The target was a BolA family transcriptional regulator from Betaproteobacteria.

Target sequence: MPVVDLIRERLQTLDPLVLEIGDESHLHKGHAGNTGGGHYAVLVVSRHFEGASRLNRQKTVKSLLKDLFSDGIIHALGIRAAAPDEYFHTAD

Starting nanobody (VHH), numbered sequentially along the chain: QLQLVESGGGLVQAGGSMRLSCAASGSIIGALMGWHRQAPGKQRELVAAIKDDHTYYDDSVKGRFTISRDNTKNTVYLQMNSLKVEDTAVYYCARRDVEYNFYLYWGQGTQVTVSS

The two are predicted to dock like this:
């Protein structure tokens, strides 16, 4: 199963309005990186982020992917997390 | 230059139904589309949004409002049932492109007035 599909599966708990996942591993010597684990970027827009701090949003996403980090499948993860209303009001 | 034009607003009695349309001048495939509303003296608030097959509804309208889209007509709809006086507002269509371009696009709004 592709790592992107694993990430998507884990993040379904957030019932995301927007979920975009980029596999950046090709920029670091092919699949899953050169020594173990890949580089991924995630944009997730979910009502679960309403009222949550930036730090807590990072913790929430990482906790849902904890096994993929501990198993060395994800090496690096860029996270953009937003609530639905705020996503309509930010340029980022 | 993308344009969004809302239509379908008007006067309706409480308990009634109304359907709003938002016609876009270009493709809406892949975009996040939303309906917002602004009552007098209040901040504009998100009512419903749709991206691909995923939807969001504010708790105040869940079960009464339905957002949908027709990609072949570049149009987004808001079906509003069981309308309440509290739903009285100017309704705005919004678009945000997810992959590129950070700009938000807004329509000019359509007035919905719910009388008791």
């Amino acid at each position: 199963m592709p790592v992107v599909d694993l990430i998507r599966e884990r993040l379904q708990t957030l019932d995301p309005l927007v979920l975009e996942i980029g596999d950046e591993s090709h920029l670091h010597k092919g699949h899953a990186g050169n020594t173990g684990g890949g580089h991924y970027a995630v944009l997730v827009v979910s009502r679960h982020f309403e009222g949550a701090s930036r730090l807590n949003r990072q913790k929430t996403v990482k906790s849902l992917l904890k096994d993929l980090f501990s198993d060395g499948i994800i090496h690096a993860l860029g996270i953009r997390a937003a609530a639905p209303d705020e996503y309509f009001h930010t340029a980022d | 230059q993308l344009q969004l034009v809302e239509s379908g607003g008007g006067l309706v009695q409480a308990g009634g139904s109304m359907r709003l349309s938002c016609a876009a001048s270009g493709s809406i495939i892949g975009a996040l589309m939303g309906w917002h509303r602004q009552a007098p003296g209040k901040q504009r608030e998100l009512v419903a949004a749709i991206k691909d097959d995923h939807t969001y509804y504010d708790d105040s309208v869940k079960g009464r409002f339905t957002i949908s889209r027709d990609n072949t007509k570049n149009t987004v709809y808001l079906q509003m049932n069981s309308l309440k006086v509290e739903d009285t507002a100017v309704y705005y269509c919004a678009r945000r492109d997810v992959e590129y371009n950070f700009y938000l696009y807004w329509g000019q709004g359509t007035q919905v007035t719910v009388s008791s």

All structures and rankings here came from computed predictions, not from measurements.

The first variant, H54K with V98R, ranked level with the starting design. In CDR2, K54 kept the histidine's packing against target L17 and added a salt bridge to target D15. In CDR3, however, R98 gave up the valine's contacts with target V18 and E20, and binder K51 lost its salt bridge to that glutamate. Gain and loss may have cancelled. The starting sequence remained the working design.

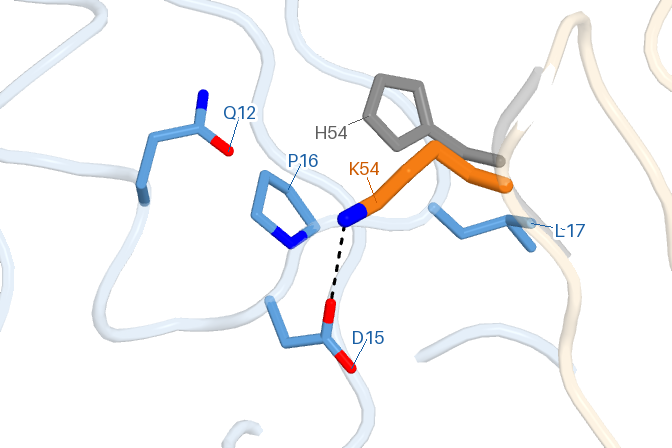
H54K, with the old side chain gray, the new one orange, and target Q12, D15, P16 and L17 blue. These views use one predicted model apiece and draw its polar contacts as dashes; the discussion ignores those that don't recur across predictions.

Y56L in CDR2 and R95F in CDR3 sent computed binding sharply down. Y56 had packed against target L17, R47 and P84 and hydrogen-bonded to target E50, whereas R95 had no lasting contact. The variant could not be placed reliably, but leucine lacks both the ring and the hydroxyl, making the tyrosine a plausible loss.

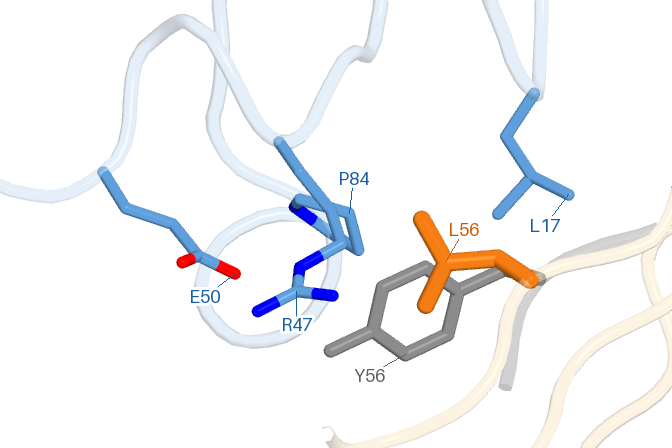
Y56L beside target L17, R47, E50 and P84.

With K51R and Y100E, the nanobody ranked higher. R51 in CDR2 retained the salt bridge to target E20, though not the lysine's packing on target V18. Position 100 in CDR3 had no steady partner before or after. Arginine's guanidinium group may pair better with the carboxylate, but neither mutation was tested alone. Both entered the working design.

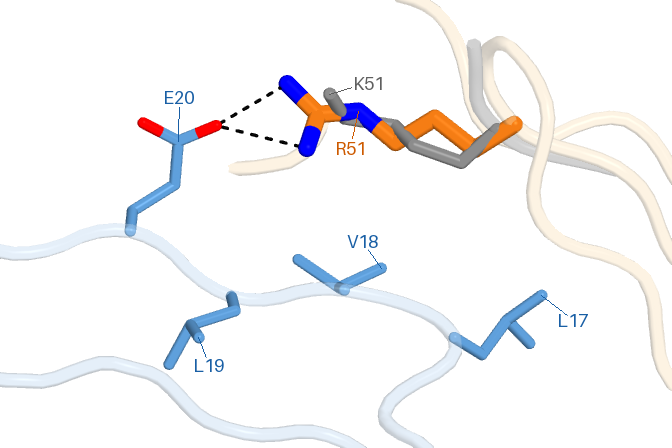
K51R alongside target L17, V18, L19 and E20.

The CDR3 pair E99S and F102E ranked far lower. Neither original residue held a steady contact in the working design, and the variant had no dependable predicted placement, so the contacts did not explain the drop.

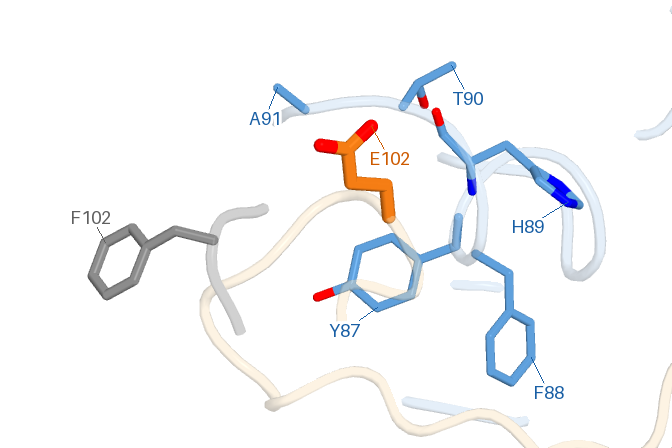
F102E overlaid on the earlier pose, near target Y87, F88, H89, T90 and A91.

Combining R51L with N101Y lowered computed binding steeply. Leucine could not replace the salt bridge between binder R51 and target E20, while N101 in CDR3 had no stable contact to lose. No trustworthy complex emerged, leaving the missing charge pair as a possible cause.

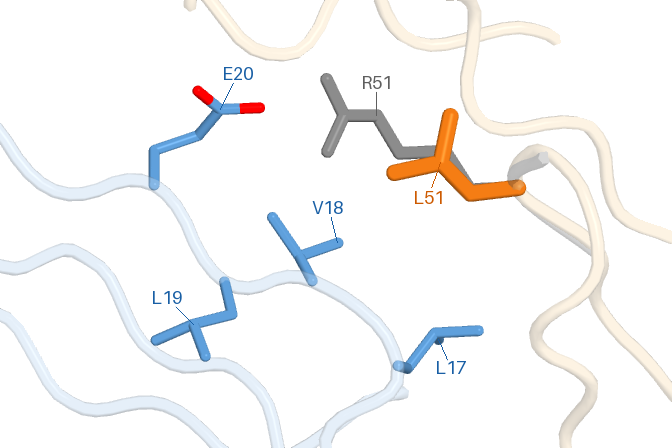
R51L beside target L17, V18, L19 and E20.

R51L appeared again with T55M and R96V, and this variant ranked far below the working design. T55 in CDR2 had only grazed target L17. R96 in CDR3 had done more, hydrogen-bonding to the backbone of target Y87 and T90 and packing against target Y87 and F88. A valine side chain cannot donate such bonds. The binding mode was uncertain, and losing either arginine could have mattered.

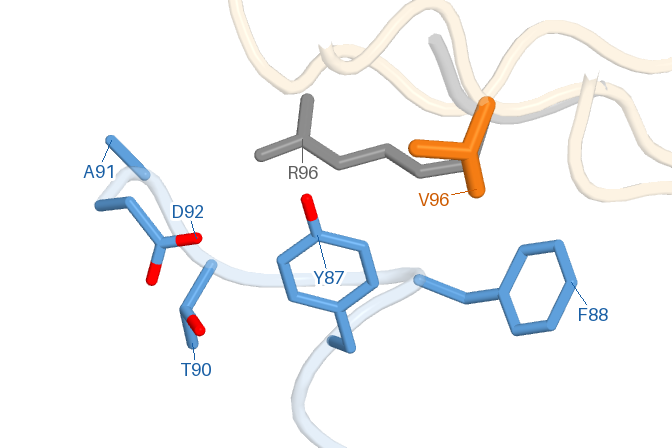
R96V overlaid on the earlier pose, with target Y87, F88, T90, A91 and D92.

After L32F and E99I, computed binding fell a long way. L32 in CDR1 had nestled against target L17, Y87 and F88, a hydrophobic cluster where a rigid phenyl ring might not fit. Without a reliable structure, crowding remained an inference, and the mutation at binder position 99 could also have contributed.

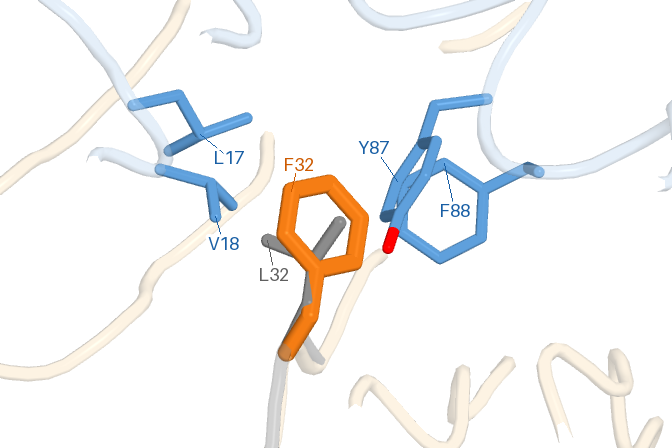
L32F overlaid on the earlier pose, among target L17, V18, Y87 and F88.

The variant carrying I50Q, Y103R and L104V ranked higher and became the working design. Position 50 in CDR2 still only brushed target L17. In CDR3, position 103 still lacked a steady contact, and V104 packed against target F88 as the leucine had. The smaller hydrophobic side chain was evidently tolerated, but these contacts offered no clear reason for the gain.

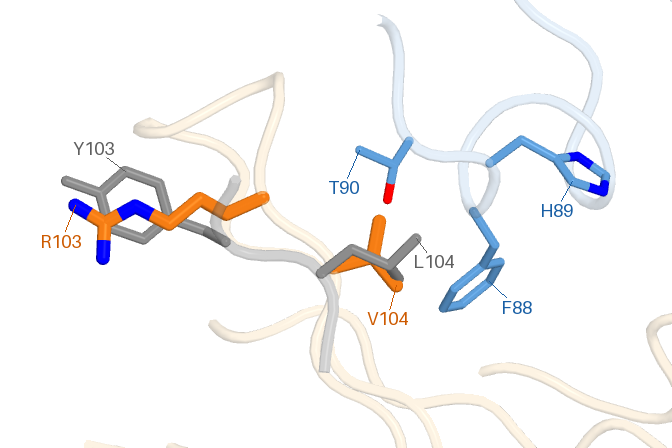
L104V and Y103R with target F88, H89 and T90.

L32I together with V98T ranked much lower, and the nanobody adopted a different pose. L32 had touched target L17, V18, Y87 and F88, whereas I32 met target F88 and T90. T98 lost the valine's packing on target V18 and E20. Both mutations preserved size, so the cause may have been isoleucine's branching near the backbone, threonine's polarity, or both.

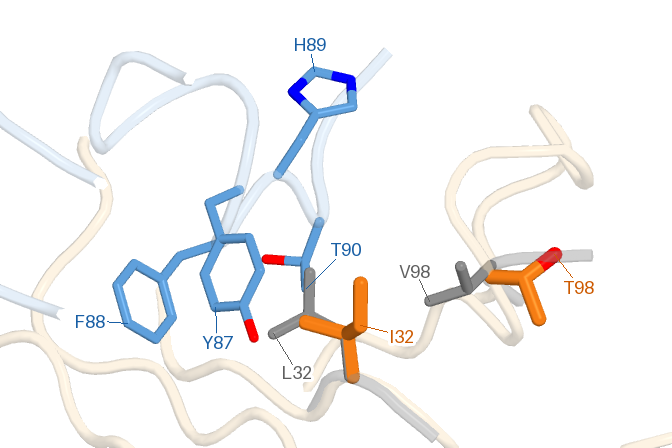
L32I and V98T near target Y87, F88, H89 and T90, with the old binder overlaid on the new pose.

Computed binding dropped heavily with Y57K and V104T, and no convincing complex was predicted. Y57 in CDR2 had made a backbone hydrogen bond with target R47, which a new side chain need not remove directly. V104 had rested against target F88, where threonine would bring a hydroxyl to a nonpolar ring. Either mutation could have been responsible.

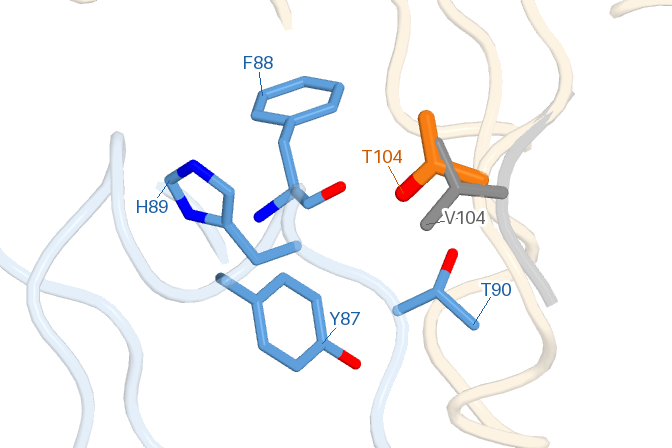
V104T overlaid on the earlier pose, beside target Y87, F88, H89 and T90.

A variant with L32E, Y56H and F102W ranked far lower. Its placement was unresolved, but burying a charge where L32 had met the target's hydrophobic cluster would probably be costly. Histidine might also fall short of target E50, which Y56 had reached. F102 had made only glancing contact with target A91.

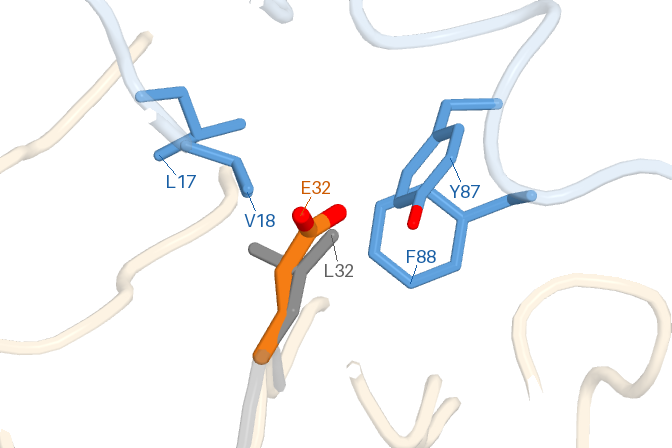
L32E overlaid on the earlier pose, among target L17, V18, Y87 and F88.

H54R, V98R and V104L brought computed binding down. R54 kept the packing on target L17 while adding a hydrogen bond to target Q12 and a salt bridge to target D15, and L104 still met target F88. R98, however, merely skimmed target E20, where valine had packed on both it and target V18. As in the first variant, extra polar contacts at position 54 brought no net gain alongside V98R.

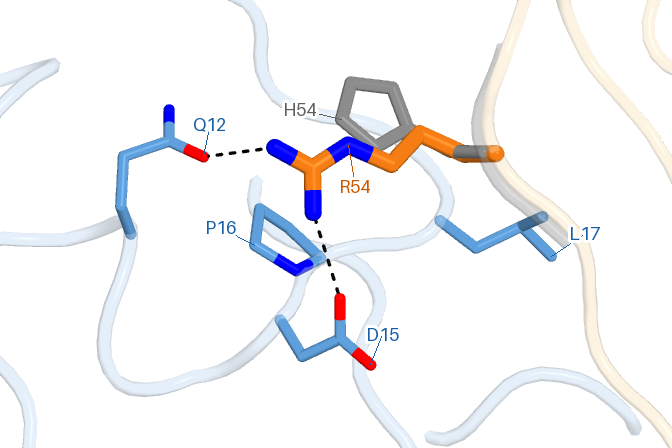
H54R with target Q12, D15, P16 and L17.

Pairing L32I with H54Y put the variant far down the ranking. Both original residues had packed against target L17, and no reliable arrangement was found for their replacements. Since L32I had now fared badly with different partners, the hydrophobic cluster seemed to need leucine's particular shape.

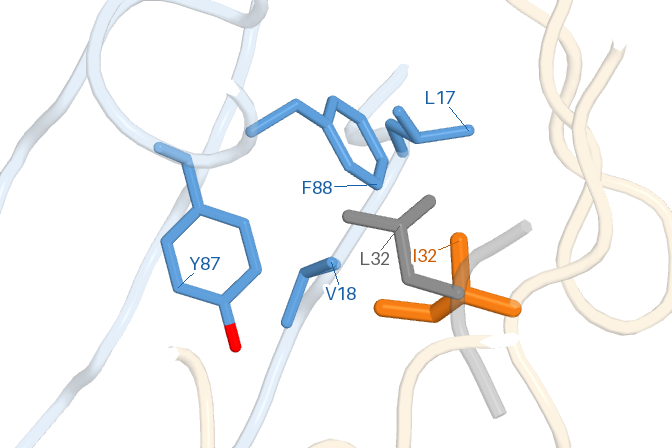
L32I among target L17, V18, Y87 and F88.

R51S with F102Y ranked lower. S51 packed on target L17 and hydrogen-bonded to its backbone, but the salt bridge to target E20 was gone. Y102 exchanged a faint contact with target A91 for faint ones with target R80, T90 and D92, and binder H54 gained packing on target D15. These additions may have been too little to replace the charge pair.

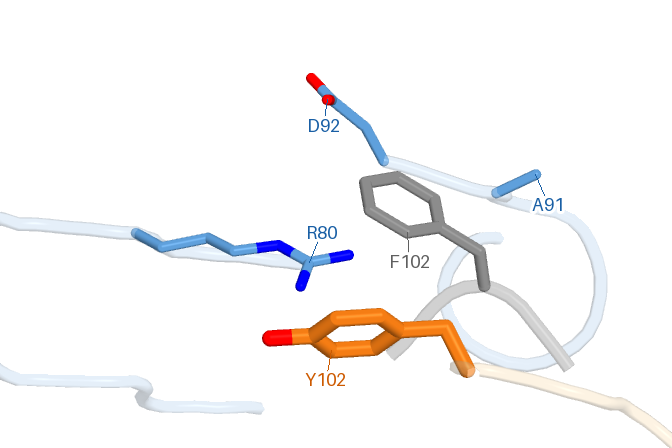
F102Y near target R80, A91 and D92.

Q50I with F102E raised computed binding, and both mutations joined the working design. The restored I50 touched target L17 as lightly as the glutamine had. E102, replacing a phenylalanine that hardly reached target A91, formed a salt bridge with target R80, despite lying near the negatively charged target D92. Binder R51 also gained packing on target V18. The new bridge was a plausible source of the gain, though it was not isolated. F102E had ranked far lower alongside E99S, so that partner or the earlier background probably mattered.

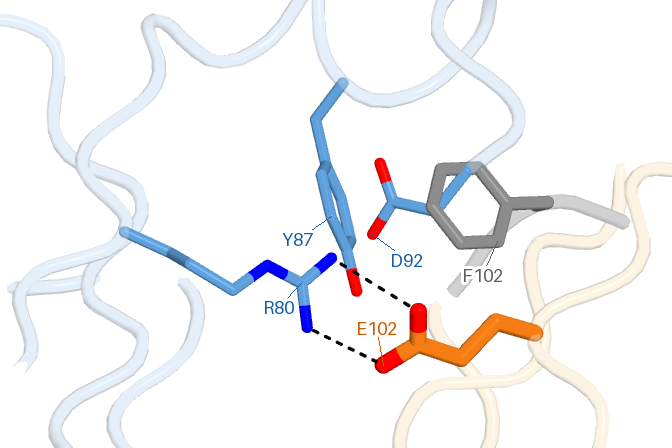
F102E with target R80, Y87 and D92, the old binder overlaid on the new pose.

L32V and Y56G produced a large fall in computed binding. Valine shortened the side chain that had reached target L17, V18, Y87 and F88, and glycine removed the one that had spanned target L17, R47, E50 and P84. The nanobody had no well-defined position, perhaps because too much packing surface had gone.

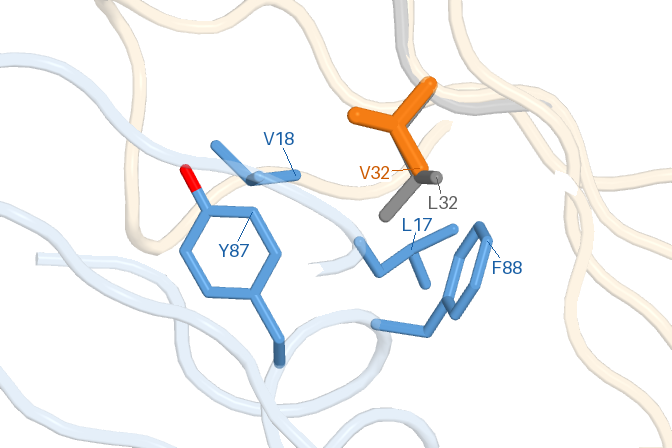
L32V overlaid on the earlier pose, with target L17, V18, Y87 and F88.

The combination of A49W, A94F and E99N ranked much lower. A49 in CDR2 had sat against target L17 and F88, and A94 in CDR3 against the same phenylalanine. Where a methyl group already touches the target, an aromatic ring probably has no room, although no dependable structure confirmed this. E99 had packed on target E20 despite their like charges, so its replacement may also have counted.

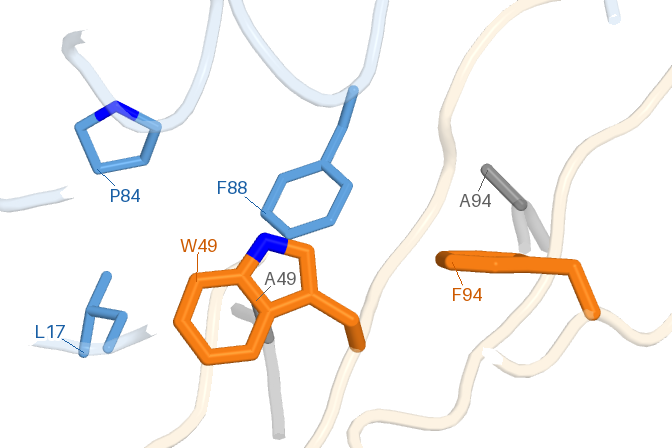
A49W and A94F with target L17, P84 and F88.

With Y56L and R95L, computed binding went down. L56 still packed on target R47 and P84 but lost target L17 and the hydrogen bond to target E50, while L95 lost the arginine's slight touch on target F88. Elsewhere, binder Y57 and R96 lost their hydrogen bonds to target R47 and T90, respectively, and binder E99 no longer packed on target E20. New packing between binder V104 and target A91 apparently did not compensate.

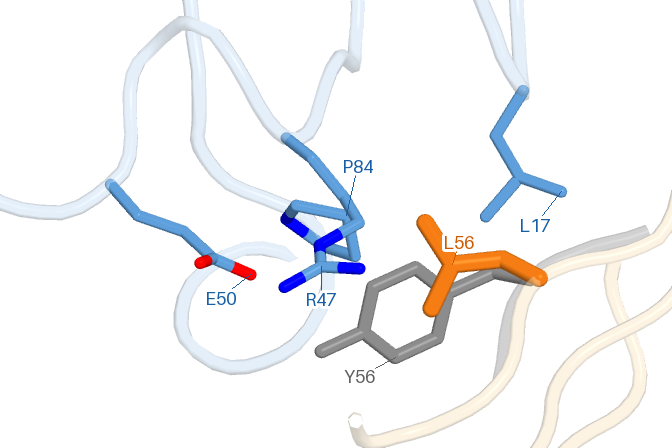
Y56L with target L17, R47, E50 and P84.

Y56L paired with D97Y ranked far lower and yielded no credible pose. D97 in CDR3 had scarcely touched target Y87. Every variant carrying Y56L had ranked lower, which pointed to the lost tyrosine, although the size of the drop may have depended on the accompanying mutation.

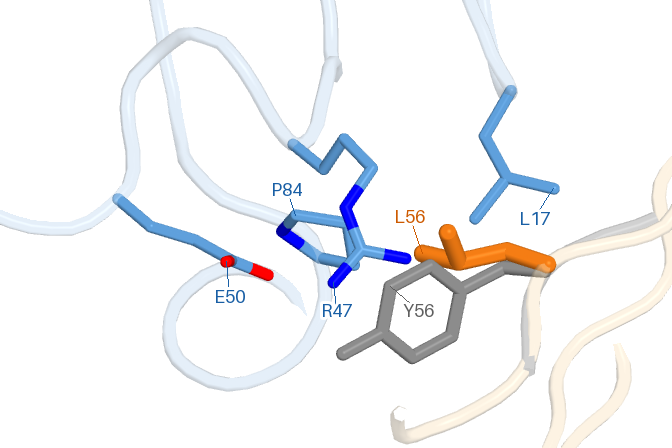
Y56L overlaid on the earlier pose, beside target L17, R47, E50 and P84.

The best design overall was the working design formed by Q50I and F102E. It differed from the start by K51R, Y100E, F102E, Y103R and L104V, ranked far higher, and had a confidently predicted interface.

Final sequence: QLQLVESGGGLVQAGGSMRLSCAASGSIIGALMGWHRQAPGKQRELVAAIRDDHTYYDDSVKGRFTISRDNTKNTVYLQMNSLKVEDTAVYYCARRDVEENERVYWGQGTQVTVSS

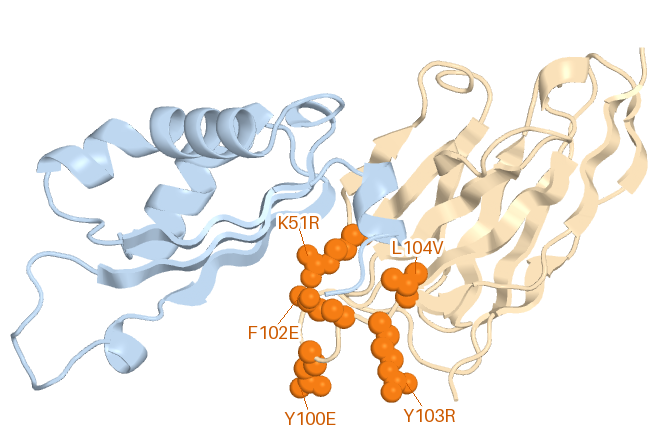
The final complex, with the target pale blue, the binder pale orange, and side chains that differ from the start as orange spheres.

Against this target, the predictions favored a closely fitted nonpolar surface over target L17, V18, Y87 and F88. On the binder, that meant leucine at 32, small alanines at 49 and 94, and valines at 98 and 104, with framework H36 and L46 also enclosing target F88. Tyrosine at binder position 56 supplied both a broad ring for packing and a hydroxyl for target E50.

Around this core, the predictions favored matched polar partners: arginine at 51 for target E20, glutamate at 102 for target R80, and arginine at 96 for the backbone of target Y87 and T90. Binder D59 paired with target R47 but was never varied.

The changes to avoid, as far as these combined mutations could show, were a different shape or a charge at binder position 32, loss of the tyrosine at 56, bulky rings at 49 and 94, and neutral replacements at 51 or 96. Polar substitutions at 98 or 104 never accompanied a gain, and every variant that replaced binder E99 ranked far lower, for reasons the contacts left unclear. Computed binding rose only in variants that kept both the hydrophobic core and the salt bridge to target E20.